The starting design is a nanobody directed at thioredoxin from Amphimedon queenslandica, and it sits over the WCGPC motif that forms this protein's redox site. Every structure here is a prediction, and each effect comes from comparing computed interfaces rather than from measurement.

Target sequence: MFITARRDEYDIKDDADFKKRVLENKKPVVVDFHAVWCGPCRDLAPKLSKIVNSRDNKVDLAKVNIDHHQELAVNYGVAAVPTVMLMKDGKMITSFLGLISDKEIEDFVPKE

Starting nanobody, numbered sequentially rather than by an antibody scheme: EVQLVESGGGLVQPGGSLRLSCAASGGTSSTDGTGWFRQAPGKEREFVAAIIVSDGETAYADSVKGRFTISADNSKNTAYLQMNSLKPEDTAVYYCAKIDEYRITDWGQGTLVTVSS

Predicted complex (target, then binder):
Amino acid sequence: MFITARRDEYDIKDDADFKKRVLENKKPVVVDFHAVWCGPCRDLAPKLSKIVNSRDNKVDLAKVNIDHHQELAVNYGVAAVPTVMLMKDGKMITSFLGLISDKEIEDFVPKE
Amino acid sequence: EVQLVESGGGLVQPGGSLRLSCAASGGTSSTDGTGWFRQAPGKEREFVAAIIVSDGETAYADSVKGRFTISADNSKNTAYLQMNSLKPEDTAVYYCAKIDEYRITDWGQGTLVTVSS
């Protein structure tokens, strides 16, 4: 049970979940492709979470574990982790690879 | 091209131990890392453990922490997975994988581990 599961941040469960929560989402979605064995991914995740939370539910954060969703990662050309994509209206707008600065993350995540 | 060969699988009783080996050939000895994954029949492949040689970092799935230890011998281009306190739910085909710049670049053929009375 989630008492107050954050509606703006979630782990993608399968392809149907990705379609519904990312591709069909009316809001911009930041998609974080990550893996447990990826140290930089662990450093990046809390930074992304904090910044997305600061957007007052105007942006979602979808987390995709590439070891559990290999086909999805391949379909989006994700070859290394972390890869973060900004999705809007079902389309990839821009992306970055690796750990970037707090300012760069702030600029990447839409404010409205 | 790097070739990865797993060995050390077999049948073991619950509570027993096995050591898996992943020998790399055809590549350079300065590899970035090795991961171990496993797949039980009818289930998705899951992460088990990884070691990144450049910074010595290791990672483990929660289900194996405290029981499994990953290590590497760079002089032999070999990574090891020491599996202790084995349980029936550890039964799976275990695959090693080469990790380079946080990318999985090669997979082994797999070695079967069966934990049963």

The binder's CDR3 lays I99, Y102 and I104 against the target's W37. Y102 also packs on the target's C38 and P40 and makes a backbone-to-backbone hydrogen bond with V81, while R103 lies along the target's A79 and A80. In CDR2, E57 forms a salt bridge with the target's R42. The framework takes part too: F37 meets the target's D67, F47 rests on V36 and W37, and R45 hydrogen-bonds to Q70.

## Mutant 1: R103→V

The binder's R103 packs on the target's A79 and A80 and hydrogen-bonds to the backbone of A79. With R103→V, the mutant ranks worse than its parent, the best design so far. No reliable pose emerges. Valine is short and its side chain cannot donate a hydrogen bond, so it probably cannot stand in for arginine along this loop.

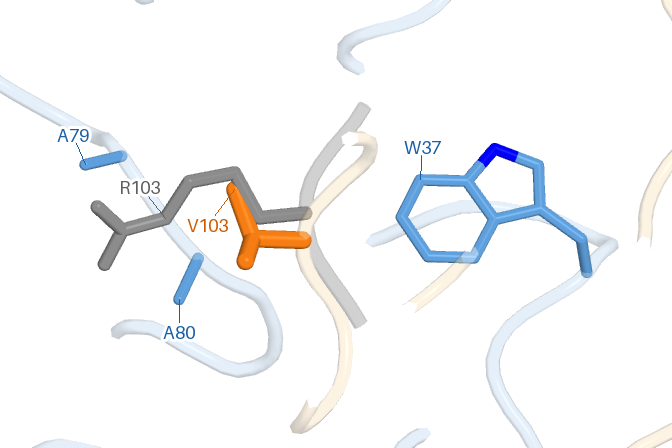
R103→V near the target's W37, A79 and A80, with the old side chain in gray, the new one in orange and target residues in blue. Each close-up shows one of several predicted models, with close polar atoms joined by dashes; some don't hold up in repeat predictions, and the text doesn't count them.

## Mutant 2: I99→R and I104→R

Both of these CDR3 isoleucines lie against the target's W37. Together, I99→R and I104→R are predicted to be severely damaging, and the binder cannot be placed with confidence. Two positive charges plausibly make a poor substitute for a nonpolar surface around the indole ring, though the share of each mutation is unknown.

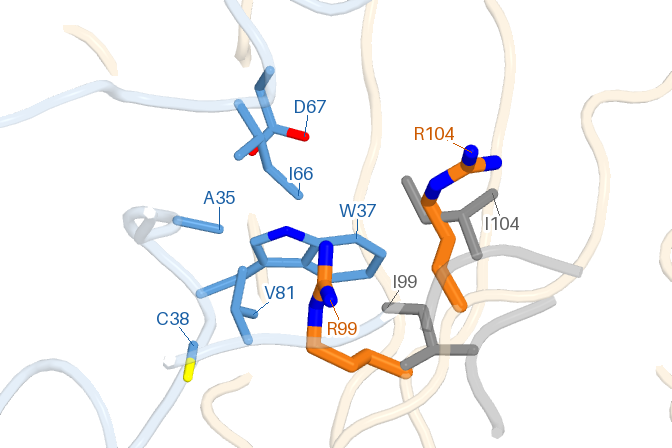
I99→R and I104→R, with target residues including W37, C38, I66 and D67.

## Mutant 3: G56→D

G56, in the binder's CDR2, has no lasting contact with the target. The G56→D mutant outperforms the starting design in silico and becomes the parent. The aspartate makes no consistent contact either, so the contacts do not explain the gain. An effect on loop shape or overall charge is possible.

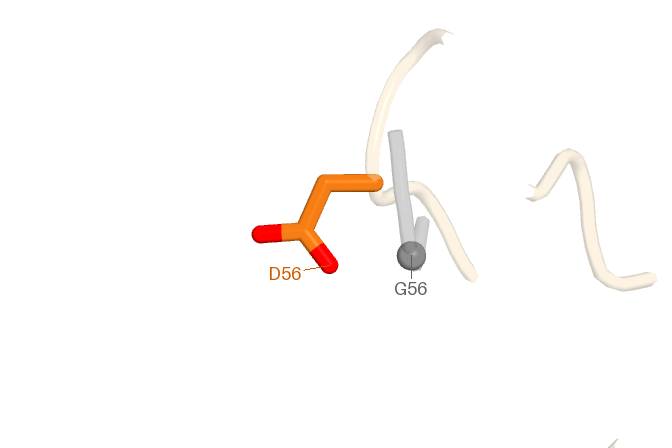
G56→D, with no target residue near enough to draw.

## Mutant 4: R103→V in the new parent

In this parent, the binder's R103 still packs on the target's A79 and A80, though without the hydrogen bond. Here R103→V ranks far worse, and again the pose is uncertain. Arginine's value therefore seems to extend beyond that bond, perhaps to the way its long side chain lies along the two alanines.

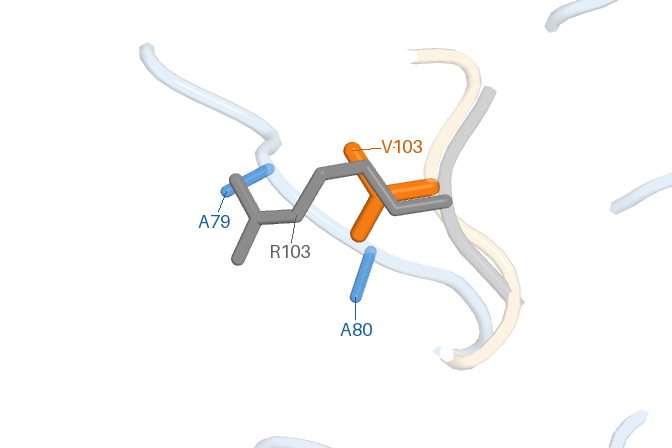
R103→V beside the target's A79 and A80.

## Mutant 5: D55→E and T58→I

Neither D55 nor T58, both in CDR2, touches the target consistently. The combination of D55→E and T58→I is predicted to be helpful, and both are carried forward. The new side chains also lack stable contacts, leaving the improvement unexplained and its source within the pair unresolved.

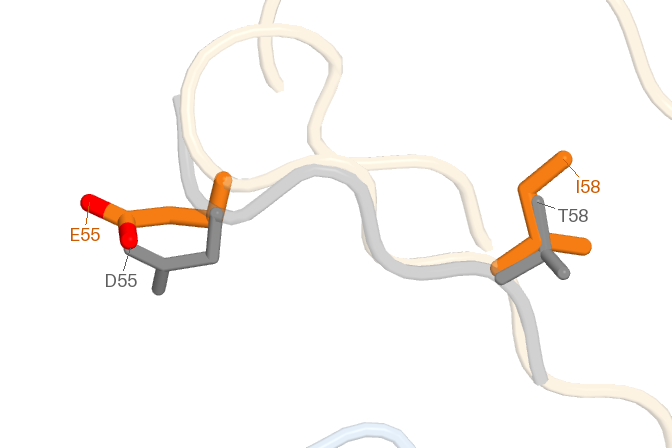
D55→E and T58→I, with no target residue within drawing range.

## Mutant 6: R103→Y

R103→Y puts an aromatic ring where the binder's arginine runs along the target's A79 and A80. The mutant underperforms its parent by a wide margin in silico and has no dependable pose. Since tyrosine is large, size alone seems insufficient here; arginine's flexibility or charge may also matter.

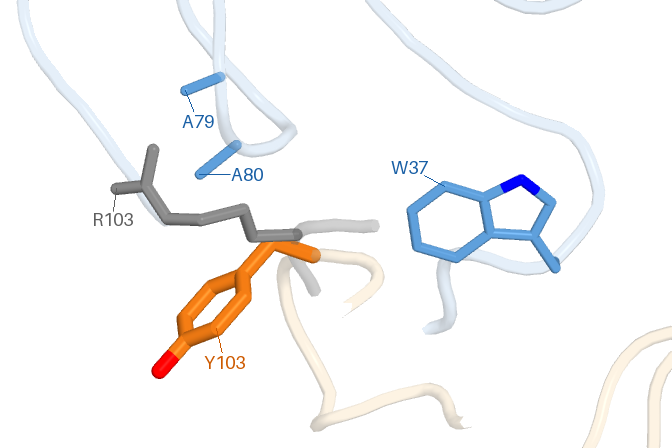
R103→Y with the target's W37, A79 and A80.

## Mutant 7: E57→D

The binder's E57 began in a salt bridge with the target's R42, but in the current parent it only grazes G39 and P40. Shortening it by one methylene, E57→D, is predicted to be advantageous, and this mutant becomes the parent. D57 forms the salt bridge with R42, and the binder's A59 now packs on the target's V36. The shorter side chain probably positions its carboxylate better and may let CDR2 settle closer.

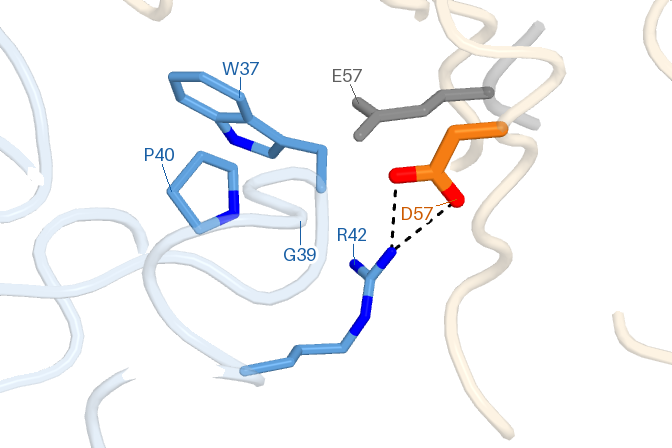
E57→D with the target's W37, G39, P40 and R42.

## Mutant 8: I58→T

I58→T restores the binder's original residue at a position with no regular target contact. The reversal is predicted to be harmless, ranking about level with the parent, which keeps I58. Threonine makes no firm contact either. This hints that D55→E supplied the earlier pair's gain, although the background has since changed.

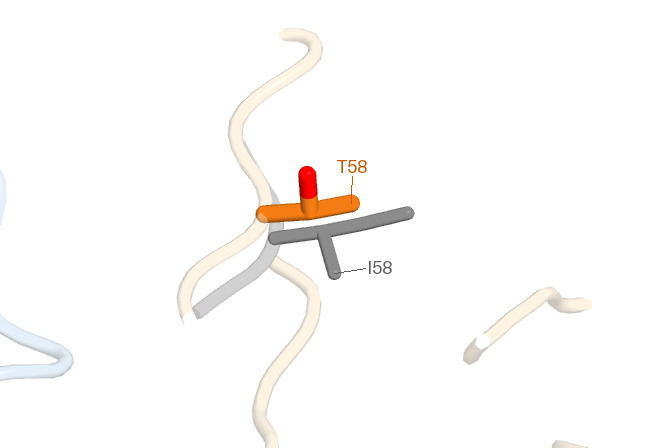
I58→T, with no target residue close enough to show.

## Mutant 9: I52→M and Y102→R

The binder's I52 only brushes the target's W37, whereas Y102 packs on W37, C38, P40 and V81 and pairs with the V81 backbone. Combining I52→M with Y102→R is predicted to be very harmful. M52 has no persistent contact. R102 keeps the backbone bond and packing at V81 but leaves the other residues, and the binder's R103 loses the target's A79. The missing ring is a likely cause, but this mutant cannot separate the two mutations.

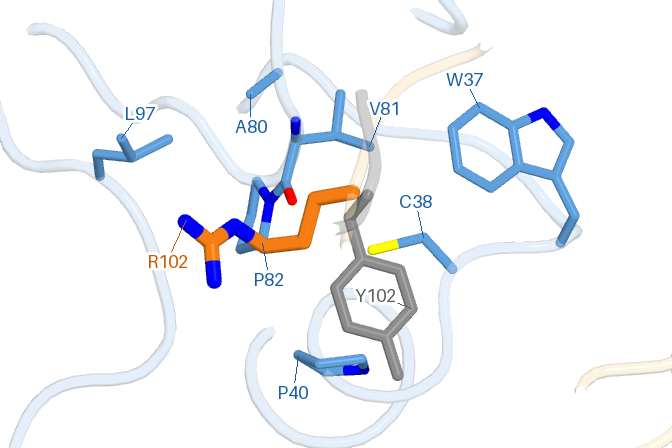
Y102→R among target residues including W37, C38, P40 and V81.

## Mutant 10: A50→R

A50, in the binder's CDR2, sets its methyl group against the target's W37. A50→R ranks far below the parent and yields no trustworthy pose. There is probably too little room beside the indole for a long, charged side chain.

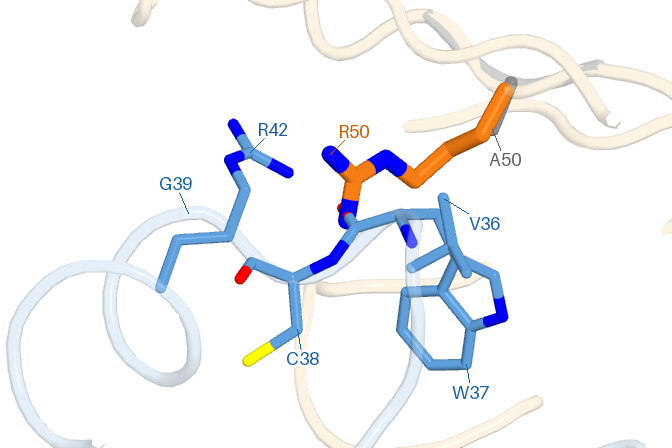
A50→R laid onto the parent's pose, with the target's V36, W37, C38, G39 and R42.

## Mutant 11: Y102→S and R103→F

The binder's Y102 spans the target's W37, C38, P40 and V81, and R103 covers A79 and A80. With Y102→S and R103→F, the design underperforms heavily in silico. S102 retains the backbone bond to V81 and adds another hydrogen bond to that backbone, but loses the tyrosine's packing. F103 touches only A80, and the binder's E101 moves against the target's P40. The new contacts apparently cannot repay the lost packing, though either mutation could be responsible.

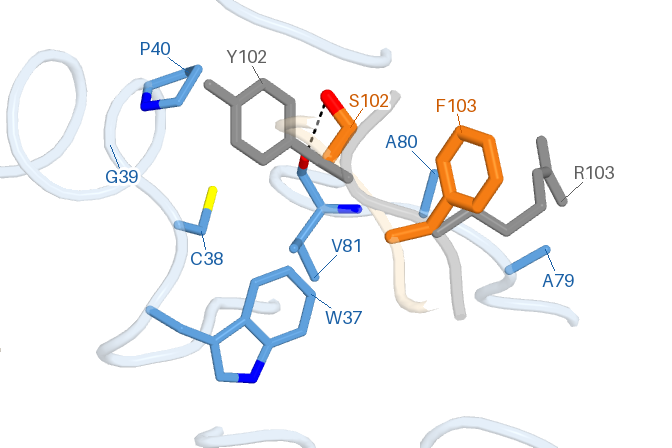
Y102→S and R103→F, with target residues including W37, P40, A79, A80 and V81.

## Mutant 12: Y102→Q

Y102→Q alone replaces the binder's ring that covers the target's W37, C38, P40 and V81. The predicted damage is large. Q102 keeps P40, V81 and the backbone bond but loses W37 and C38, and the binder's A50 also parts from W37. The backbone bond needs no particular side chain, whereas covering this nonpolar patch seems to take a broad, flat one.

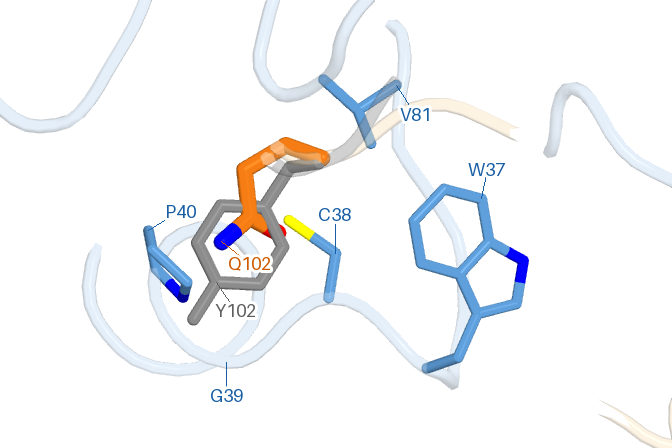
Y102→Q with the target's W37, C38, G39, P40 and V81.

## Mutant 13: A50→V and R103→I

A50→V enlarges a binder residue touching the target's W37, and R103→I replaces the one lying on A79 and A80. The mutant ranks much worse. V50 still meets W37, as the binder's F37 now does, while I103 reaches only A79. The binder's A59 loses the target's V36, and Y102 loses W37 and C38. Either branched side chain may have shifted the binder and disturbed this packing.

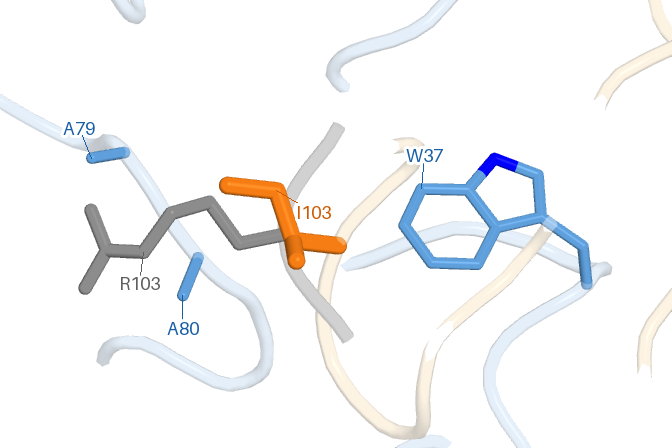
R103→I near the target's W37, A79 and A80.

## Mutant 14: Y102→R

Y102→R now appears alone, removing the binder's tyrosine from the target's W37, C38, P40 and V81. It is predicted to be strongly harmful, even without I52→M. Like glutamine, arginine keeps P40, V81 and the backbone bond but gives up W37 and C38. Every replacement tried here loses those two, which suggests that covering them is the ring's essential job.

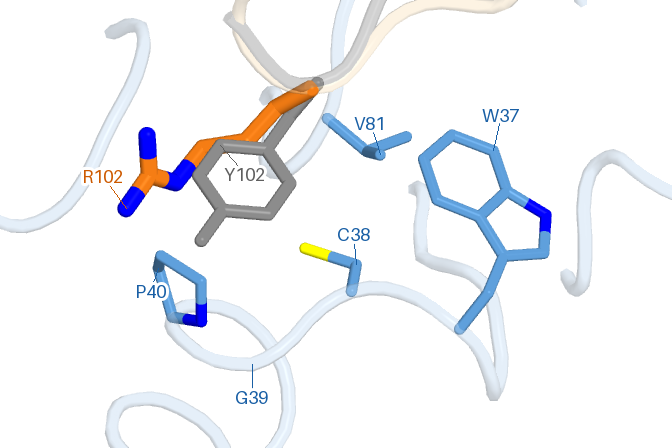
Y102→R with the target's W37, C38, G39, P40 and V81.

## Mutant 15: A50→G and A59→W

The binder's A50 and A59 rest on the target's W37 and V36, respectively. A50→G with A59→W greatly underperforms the parent in silico. G50 loses its contact. W59 packs on the target's V36, W37 and R42 and hydrogen-bonds to the V36 backbone, while the binder's F37 gains W37. The added contacts do not explain the decline; the missing methyl, a looser backbone or crowding by the new ring could each contribute.

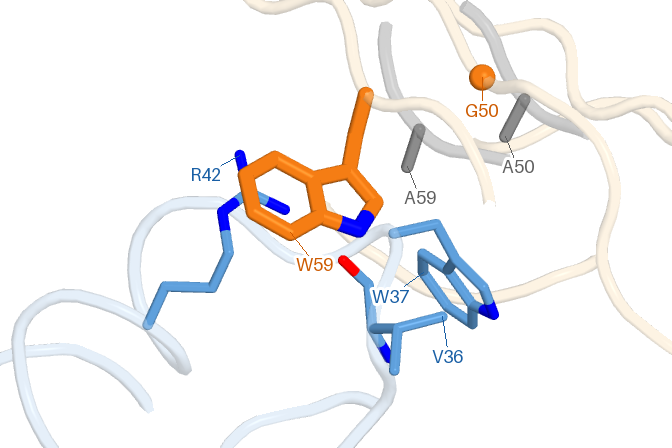
A50→G and A59→W with the target's V36, W37 and R42.

## Mutant 16: R103→W

R103→W places the largest side chain where the binder's arginine packs on the target's A79 and A80. It ranks worse than the parent. W103 keeps both alanines and extends to the target's I66, Q70, V78 and V81. The binder's D57 gains a hydrogen bond to the target's G39 backbone, but A59 loses V36. Broader contact is not enough, perhaps because a rigid, neutral ring shifts the binder where a flexible, charged arginine fits.

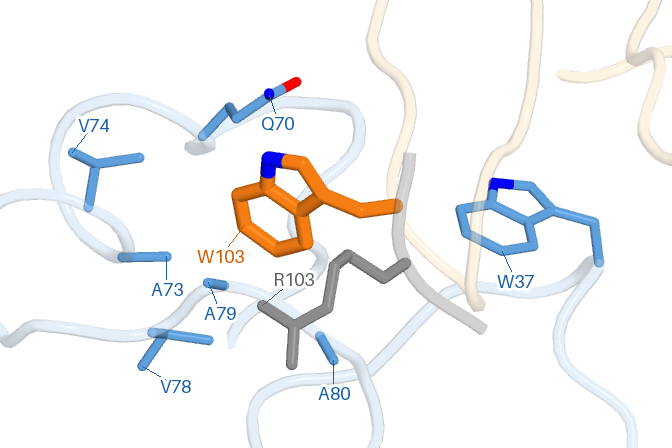
R103→W among target residues including Q70, V78, A79 and A80.

## The best design

Mutant 7 is the best overall, carrying D55→E, G56→D, E57→D and T58→I, all in CDR2. It ranks far better than the starting design, and its interface is predicted with confidence.

Final sequence: EVQLVESGGGLVQPGGSLRLSCAASGGTSSTDGTGWFRQAPGKEREFVAAIIVSEDDIAYADSVKGRFTISADNSKNTAYLQMNSLKPEDTAVYYCAKIDEYRITDWGQGTLVTVSS

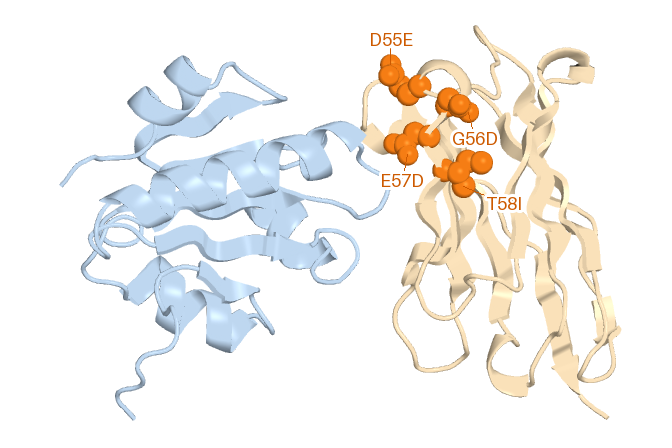
The final complex, with the target in pale blue, the binder in pale orange and the side chains that differ from the start as orange spheres.

## What this target wants

The predictions favor a nonpolar cradle for the target's W37, built from the binder's F47, A50, I99, Y102 and I104. Position 102 does best as tyrosine, covering the target's W37, C38 and P40 while its backbone pairs with V81. At 103, arginine along the target's A79 and A80 outranks every branched or aromatic replacement tried. Aspartate is preferred at 57 to pair with the target's R42, and alanine serves well at 50 and 59, the latter against V36. The framework's R45 adds a hydrogen bond to the target's Q70.

Away from direct contact, the predictions favor aspartate at the binder's position 56 and possibly glutamate at 55, while 58 accepts threonine or isoleucine. They disfavor introducing arginine around the target's W37, trading the ring at 102 for a polar side chain, and adding bulk merely to touch more of the target.